# A minibinder for a bacterial Ohr family peroxiredoxin

A lone histidine provides the only aromatic ring in this binding site, which lies mostly on β-strands among acidic side chains and a run of valines. The target is a bacterial Ohr family peroxiredoxin, an enzyme that reduces organic hydroperoxides.

Target sequence: MSALYTAAATATGDGRNGEARTSDGKLEVNLSTPVEMGGSGEGTNPEQLFATGYAACFLSALKMIARAEKAPISDAAVTADVSIFKNGDAGFKLGVELHVEMSGVDEATADKLTQAAHQVCPYSNATRGNIDVNLDVVVG

Starting binder, 66 residues: LRIMRIIPQFLGMEDYRAFRLLYKRRYRELGGKPAESADAFIFRVFLEFVRRTGQQEALEQVRRRI

Backbone model:
Amino acid sequence: MSALYTAAATATGDGRNGEARTSDGKLEVNLSTPVEMGGSGEGTNPEQLFATGYAACFLSALKMIARAEKAPISDAAVTADVSIFKNGDAGFKLGVELHVEMSGVDEATADKLTQAAHQVCPYSNATRGNIDVNLDVVVG
Amino acid sequence: LRIMRIIPQFLGMEDYRAFRLLYKRRYRELGGKPAESADAFIFRVFLEFVRRTGQQEALEQVRRRI
């Protein structure tokens, strides 16, 4: 199976207090440990990067599913809460909550679209069977 | 749903989760058909959330953004 696309990123310096960039320069960030974990909080962190990617990817999957189902959703948004936990003797583990909102459909339809998006989203496929990913949907 | 996106900027994520649960409960009680616009209904439920939790600083910040 050949890849459709490959992004490359390099992190340098003091790890969580260093820097990272993509090979094409479209993403370039300074990294800092968050204040909640004793750092400066002035830069971003791997959890924010994961949350940003997951939220964007999930929204894309949701819109693709809605289009295929001819569901008239509007004003859709996804917020990803990414938490980091100690994982016993095995380092650290992530947890994810996806907070989804949309208009234009009823609650039952929104739930179905969201569950279908969760089955096709690449981040969901990458995490399934490994970490907890919880979904929450509201309509308005 | 602009107000739904503003609220989490000023709540901790556990409080935002709790707010969304309250919102879903109130939405369902109205049969999914609140009489207000979506943003007006969201804000009314947020006012109830603030009353229950004492999150007055969050309320002041949200009011500045809307």
């Amino acid at each position: 199976m050949s890849a459709l696309y490959t992004a490359a990123a390099t992190a340098t310096g003091d790890g969580r207090n260093g820097e990272a960039r993509t090979s094409d320069g479209k993403l370039e960030v300074n990294l800092s440990t968050p204040v909640e974990m004793g750092g400066s909080g002035e830069g971003t962190n791997p959890e924010q990067l994961f949350a940003t990617g997951y939220a964007a990817c999930f929204l894309s999957a949701l819109k693709m599913i809605a289009r295929a189902e001819k569901a008239p959703i509007s004003d859709a948004a996804v917020t990803a809460d990414v938490s980091i936990f100690k994982n016993g003797d095995a380092g650290f583990k992530l947890g994810v909550e996806l907070h989804v909102e949309m208009s234009g459909v009823d609650e039952a339809t929104a739930d179905k679209l969201t569950q279908a998006a969760h089955q096709v989203c690449p981040y969901s496929n990458a995490t399934r069977g490994n970490i907890d990913v919880n979904l929450d949907v509201v309509v308005g | 749903l602009r107000i739904m996106r503003i609220i989490p900027q000023f709540l901790g994520m556990e409080d935002y989760r709790a707010f969304r649960l309250l919102y879903k409960r109130r939405y369902r009680e109205l049969g999914g058909k609140p009489a207000e616009s979506a943003d007006a209904f969201i804000f009314r439920v947020f006012l109830e959330f603030v009353r229950r939790t004492g999150q007055q600083e969050a309320l002041e910040q949200v009011r500045r953004r809307i």

The binder's Leu1, Met4 and Arg5 initially gather around the target's Glu101. Its second helix runs past His99 and Val138 to Glu107, and its third touches Gly140. Throughout, residues numbered 75 or higher belong to the target and the others to the binder. All structures and outcomes here come from computational prediction, not measurement.

## Trial 1: Pro8

With arginine in place of Pro8, the design ranks far higher than the start. The proline, in the first helix, has no lasting contact with the target, whereas arginine forms a salt bridge with Asp81. That pairing, perhaps helped by a more regular helix, appears to outweigh the loss of Lys24's bridge to Asp136. Arg8 is carried forward.

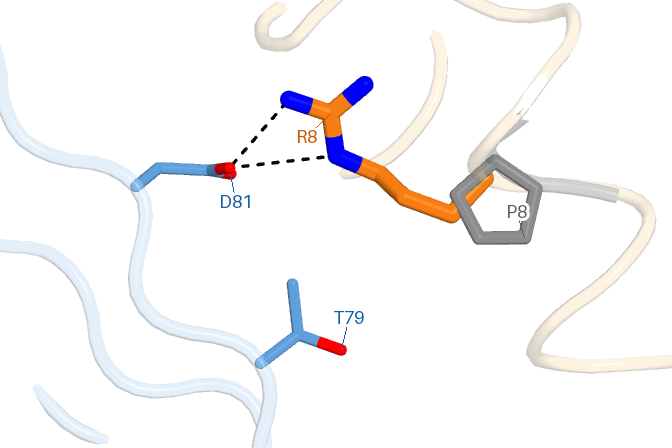
Arginine (orange) in place of Pro8 (gray), with the target's Thr79 and Asp81 (blue). Here and below, any dashes link polar atoms that lie close in one sampled model; a bond that most other predictions lack is treated as absent in the text.

## Trial 2: Met13, Leu21 and Tyr27

Serine in place of Met13, glutamine in place of Leu21 and arginine in place of Tyr27, all in the second helix, are together predicted to improve binding. Ser13 hydrogen-bonds to Asp81, where methionine only packs, and position 21 has no consistent partner either way. Arg27 keeps tyrosine's contact with Val139, gives up Glu107 and hydrogen-bonds to the backbone of Gly140.

Nearby, Arg20 gains a hydrogen bond to His99, and Lys24 leaves Val138 for Glu107 and the Val137 backbone. The added polar pairing plausibly suits this acidic surface, though no single mutation can be credited. All three are kept.

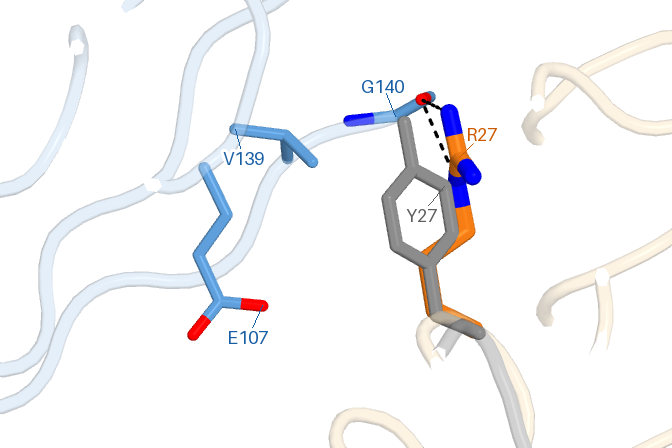
Arginine in place of Tyr27, with the target's Glu107, Val139 and Gly140.

## Trial 3: Arg8

Methionine in place of Arg8 ranks far lower than the best design so far. Arginine lies against Thr79 and pairs with Asp81, a charge pairing that methionine cannot supply. The variant cannot be placed reliably on the target, so that explanation rests on the old contacts alone. Arg8 stays.

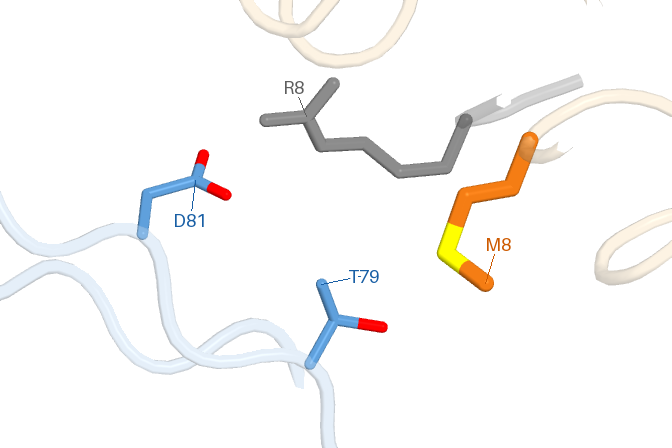
Methionine in place of Arg8, with the target's Thr79 and Asp81.

## Trial 4: Tyr16

Tryptophan in place of Tyr16 is predicted to impair binding greatly. In the second helix, the new ring still rests on His99 and even adds a hydrogen bond to it, so the local contacts do not explain the result. Leu1 loses its packing against Asp75 and Met102, which may mean the larger ring disturbs the binder's seating. Tyr16 is retained.

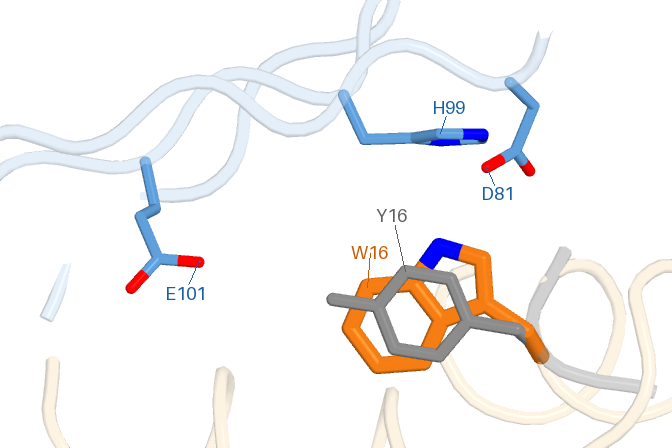
Tryptophan in place of Tyr16, with the target's Asp81, His99 and Glu101.

## Trial 5: Leu1

With tyrosine in place of Leu1, predicted binding is much weaker. Leucine, just ahead of the first helix, nestles among Asp75, Glu101, Met102 and Gly140 while its backbone hydrogen-bonds to Asp75. Tyrosine packs only against Gly140, forming hydrogen bonds with Ser103 and, through its backbone, Glu101. Arg5 also switches from Asp75 to Glu101. The ring seems a poor fit for this niche, and leucine stays.

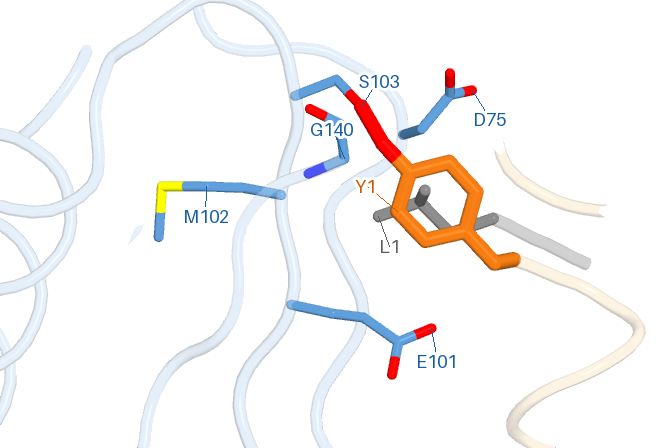
Tyrosine in place of Leu1, with the target's Asp75, Glu101, Met102, Ser103 and Gly140.

## Trial 6: Arg20

Isoleucine in place of Arg20 is expected to give a far weaker binder. From the second helix, arginine forms salt bridges with Glu101 and Asp136, hydrogen-bonds to His99 and the Val100 backbone, and lies against His99 and Val138. Isoleucine retains only the Val138 contact, probably because it has neither the reach nor the charge for the rest. The mutation is dropped.

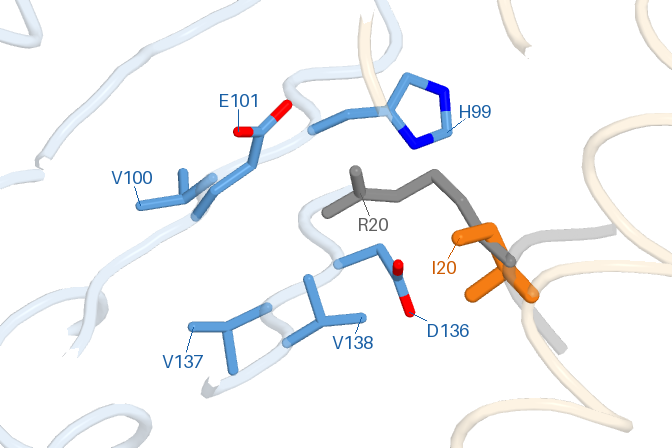
Isoleucine in place of Arg20, with the target's His99, Glu101, Asp136 and Val138.

## Trial 7: Arg17, Tyr23 and Lys24

Asparagine in place of Arg17, phenylalanine in place of Tyr23 and asparagine in place of Lys24 together rank far lower. No dependable binding arrangement emerges. The mutations remove the charges that pair with Glu97 and Glu107, along with the tyrosine hydroxyl that reaches the Val139 backbone. Any of these losses could matter, and none of the mutations is kept.

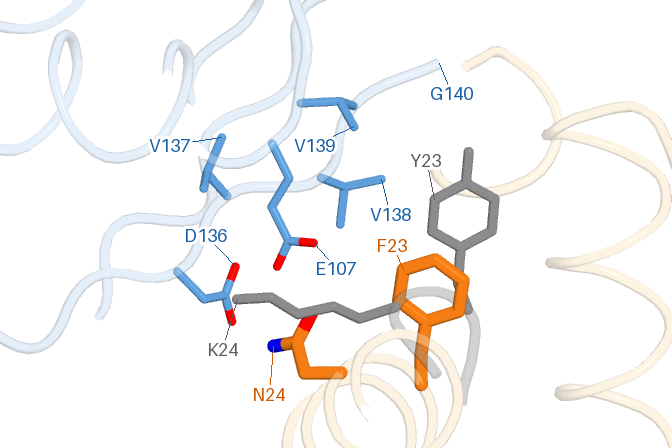
Asparagine in place of Lys24 and phenylalanine in place of Tyr23, with the target's Glu107 and Asp136 through Gly140.

## Trial 8: Ala38

Valine in place of Ala38 leaves predicted binding essentially unchanged. Both side chains touch Gly140 from the third helix. Arg5 gains contacts with Ala77 and Glu101, while Leu1 leaves Gly140 and Arg8 leaves Thr79. The extra bulk seems tolerated without benefit, so alanine remains.

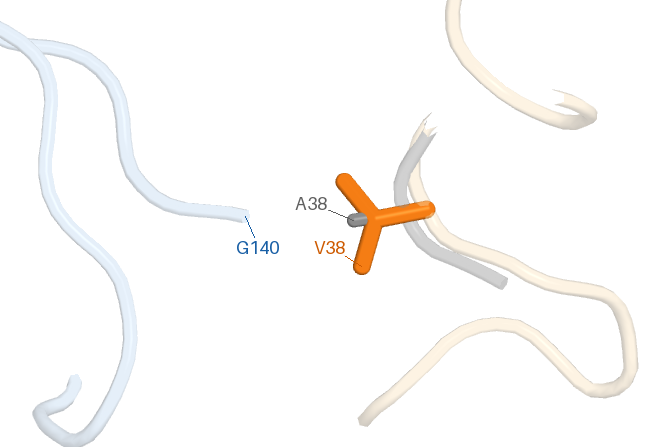
Valine in place of Ala38, with the target's Gly140.

## Trial 9: Arg8

Isoleucine in place of Arg8 is predicted to diminish binding sharply. It preserves the packing against Thr79 but loses the salt bridge to Asp81, and Leu1 and Arg20 also shed contacts. Taken with the proline and methionine results, this suggests that charge is what counts here. Arginine is kept.

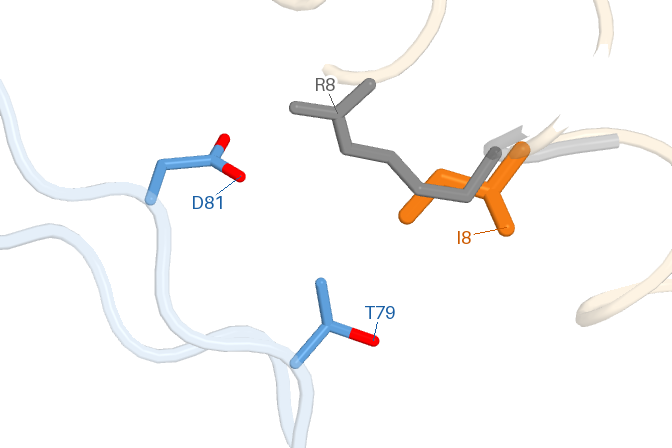
Isoleucine in place of Arg8, with the target's Thr79 and Asp81.

## Trial 10: Met4

Phenylalanine in place of Met4 is predicted to boost binding. In the best design so far, this first-helix methionine touches only Glu101. The ring reaches Val138 too, probably covering more nonpolar surface. Arg5 meanwhile trades Asp75 for Glu101 and Ala77, and Arg8 lifts off Thr79. Phe4 is carried forward.

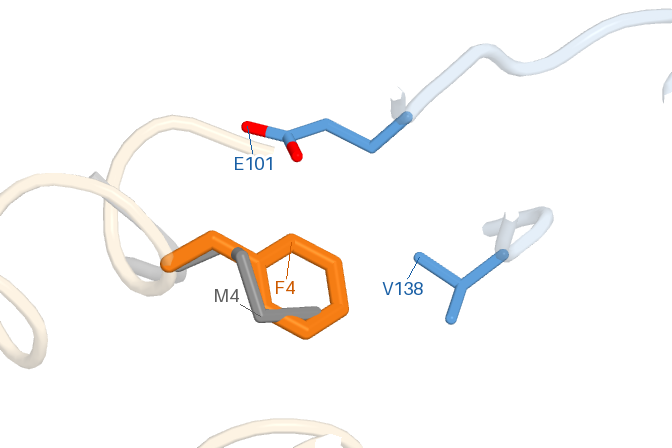
Phenylalanine in place of Met4, with the target's Glu101 and Val138.

## Trial 11: Leu1, Arg20 and Ala38

With methionine in place of Leu1, glutamate in place of Arg20 and methionine in place of Ala38, the design ranks far lower. Met1 has no stable contact, Glu20 brings a negative charge close to Asp136, and Met38 still touches Gly140. The binder shifts, bringing Arg2 to Asp75 and Glu101 but parting Arg8 from Asp81 and Tyr16 from His99. Repulsion is a likely contributor, although the trial does not isolate it. All three are set aside.

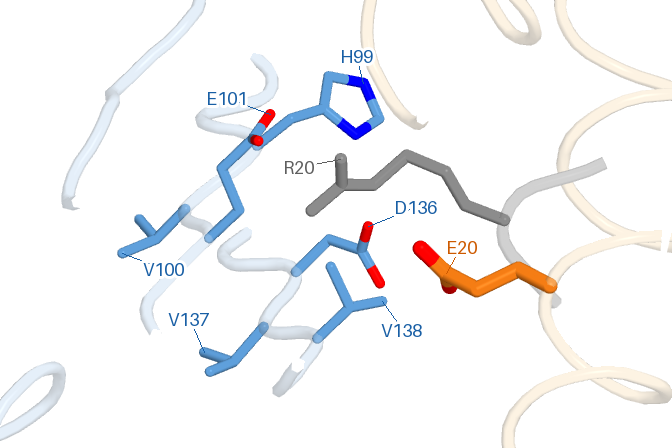
Glutamate in place of Arg20, with the target's His99, Glu101, Asp136 and Val138.

## Trial 12: Phe4

With asparagine in place of Phe4, predicted binding is weaker. A hydrogen bond to Glu101 replaces the ring's packing against Glu101 and Val138, and Leu1 stops packing against Asp75. A small polar group apparently cannot make up for the lost surface, so Phe4 stays.

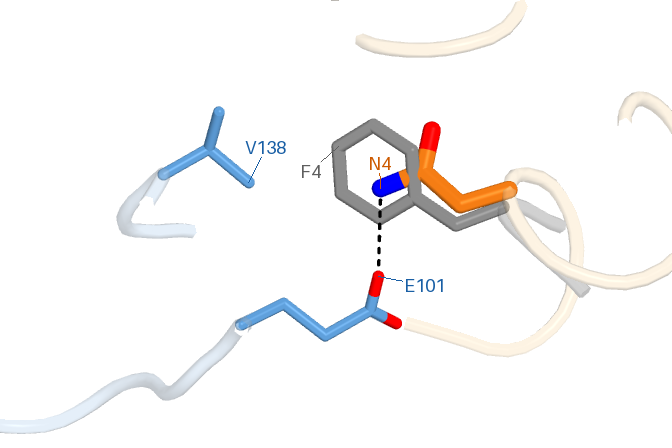
Asparagine in place of Phe4, with the target's Glu101 and Val138.

## Trial 13: Arg20, Arg27 and Arg28

Glutamine in place of Arg20, glycine in place of Arg27 and glutamate in place of Arg28 are predicted to impair binding severely. The modelled complex is too uncertain to show new contacts. The arginines engage partners including Glu101, Asp136, Gly140 and Glu107, so stripping their charge probably spoils the match to this acidic face. Glycine may also loosen the helix. The arginines remain.

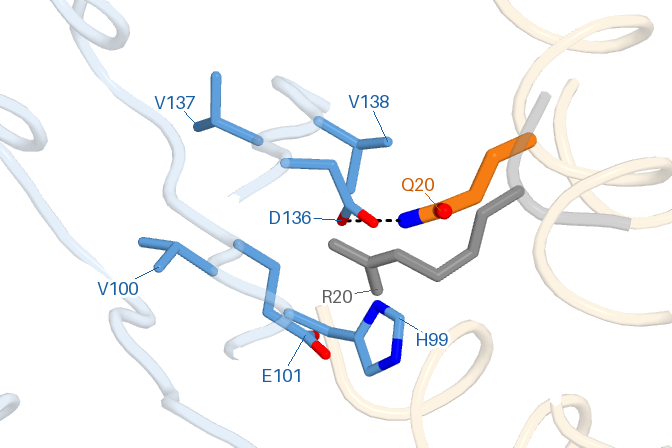
Glutamine in place of Arg20, with the target's His99, Glu101, Asp136 and Val138.

## Trial 14: Tyr16

The variant with leucine in place of Tyr16 is expected to be a much weaker binder. Leucine fails to hold the contact with His99, and Arg20, one helical turn away, loses its salt bridge to Glu101. Since tryptophan also fares poorly, the position seems to favor a ring of about tyrosine's size. Tyrosine is kept.

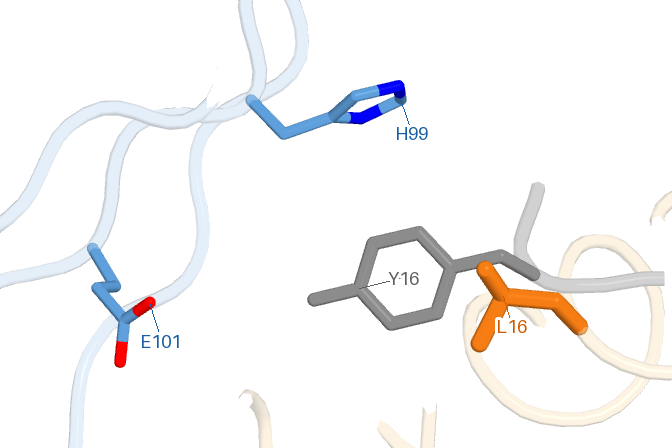
Leucine in place of Tyr16, with the target's His99 and Glu101.

## Trial 15: Leu1

Arginine in place of Leu1 ranks far lower. Despite the nearby acids, it finds no lasting partner, and leucine's contacts with Asp75, Glu101 and Met102 disappear. Fit appears to matter more than complementary charge here, and the mutation is discarded.

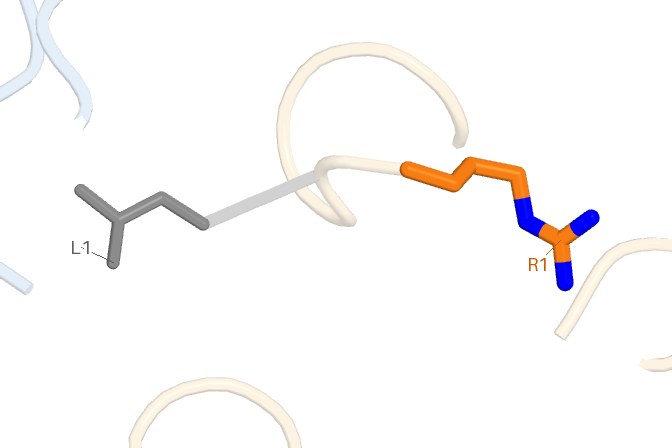
Arginine in place of Leu1, with the old binder overlaid on the new pose and no target residue near enough to draw.

## Trial 16: Phe4, Arg20 and Arg27

Tryptophan in place of Phe4, tyrosine in place of Arg20 and proline in place of Arg27 make predicted binding far weaker. The binder's position on the target is unresolved. Tyrosine cannot reproduce Arg20's salt bridges, proline may distort the second helix, and tryptophan may crowd Glu101 and Val138, but these possibilities cannot be separated. The best design so far is unchanged.

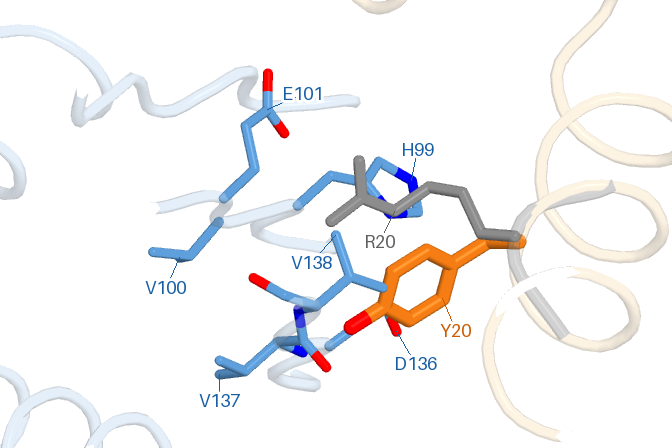
Tyrosine in place of Arg20, overlaid on the earlier design's pose, with the target's His99, Glu101, Asp136 and Val138.

## Trial 17: Arg27

Glutamate in place of Arg27 is predicted to diminish binding greatly. The contacts with Val139 and the Gly140 backbone vanish, and the new carboxylate sits close to Glu107. Arg28 also loses its packing against that residue. Repulsion probably compounds the lost contacts, and Arg27 is retained.

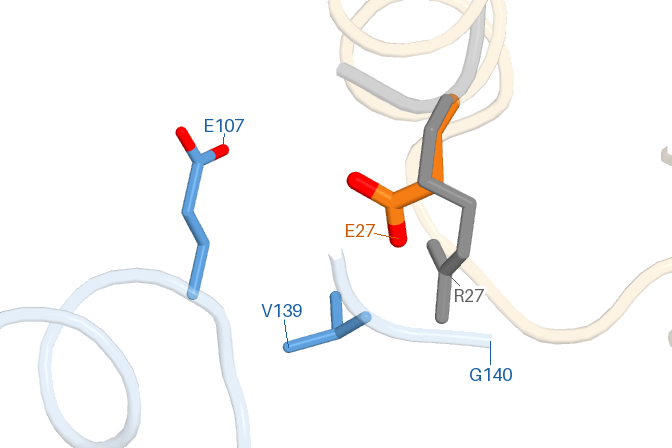
Glutamate in place of Arg27, with the target's Glu107, Val139 and Gly140.

## Trial 18: Leu1

With threonine in place of Leu1, the design ranks much lower. The backbone hydrogen bond moves from Asp75 to Glu101, none of leucine's packing survives, and Arg20 loses its bridge to Glu101. Threonine is probably too short and polar to fill the niche, so it is not adopted.

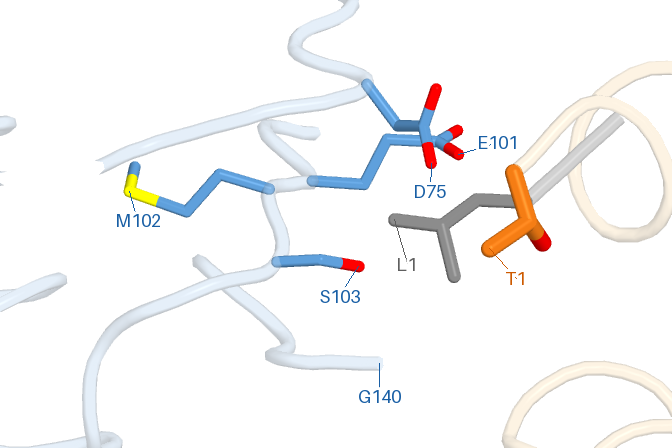
Threonine in place of Leu1, with the target's Asp75, Glu101 and Met102.

## Trial 19: Leu1

Tryptophan in place of Leu1 is expected to give a far weaker binder. It still lies against Asp75 and Glu101, but lacks the Met102 contact and the backbone hydrogen bond to Asp75. The broad ring may be unable to settle as closely as leucine, which stays.

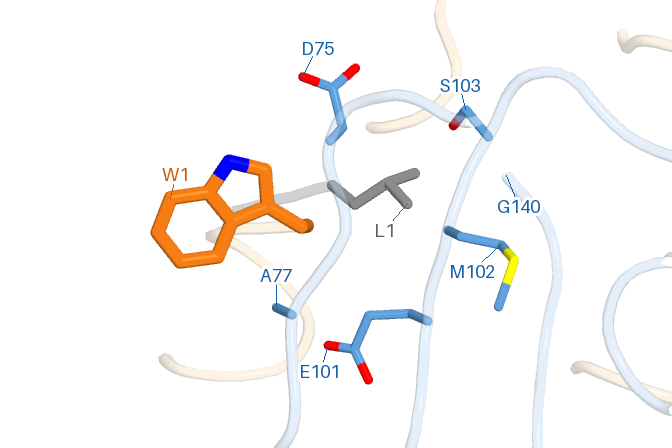
Tryptophan in place of Leu1, with the target's Asp75, Ala77, Glu101 and Met102.

## The final design

The best design overall comes from trial 10 and ranks far higher than the start, with a confidently predicted interface. It carries phenylalanine in place of Met4, arginine in place of Pro8, serine in place of Met13, glutamine in place of Leu21 and arginine in place of Tyr27.

Final sequence: LRIFRIIRQFLGSEDYRAFRQLYKRRRRELGGKPAESADAFIFRVFLEFVRRTGQQEALEQVRRRI

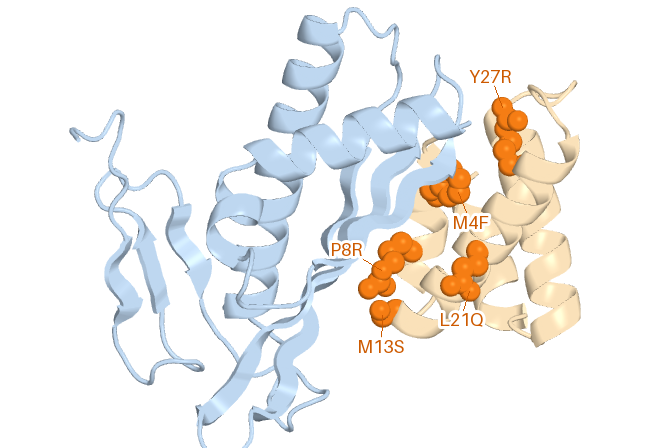
The whole final complex, with the target pale blue, the binder pale orange and side chains that differ from the start as orange spheres.

## What this target wants from a binder

The predictions favor long, positively charged side chains positioned to meet the target's acids and exposed backbone. Single mutations support Arg8 at Asp81, Arg20 between Glu101 and Asp136, and Arg27 at Val139 and Gly140. Arg5, Arg17, Tyr23, Lys24 and Arg28 extend this polar network, although their individual contributions are untested.

Elsewhere, the predictions favor particular shapes: leucine at position 1 against Asp75, Glu101 and Met102, phenylalanine at position 4 across Glu101 and Val138, and tyrosine at position 16 on His99. Position 38 accepts either alanine or valine.

They argue against glutamate near Asp136 or Glu107, uncharged residues at positions 8 and 20, and a small polar residue at position 4. Every replacement tried for Leu1 or Tyr16 ranks far lower, even those that add a hydrogen bond, so a new bond alone is no reason to expect stronger binding.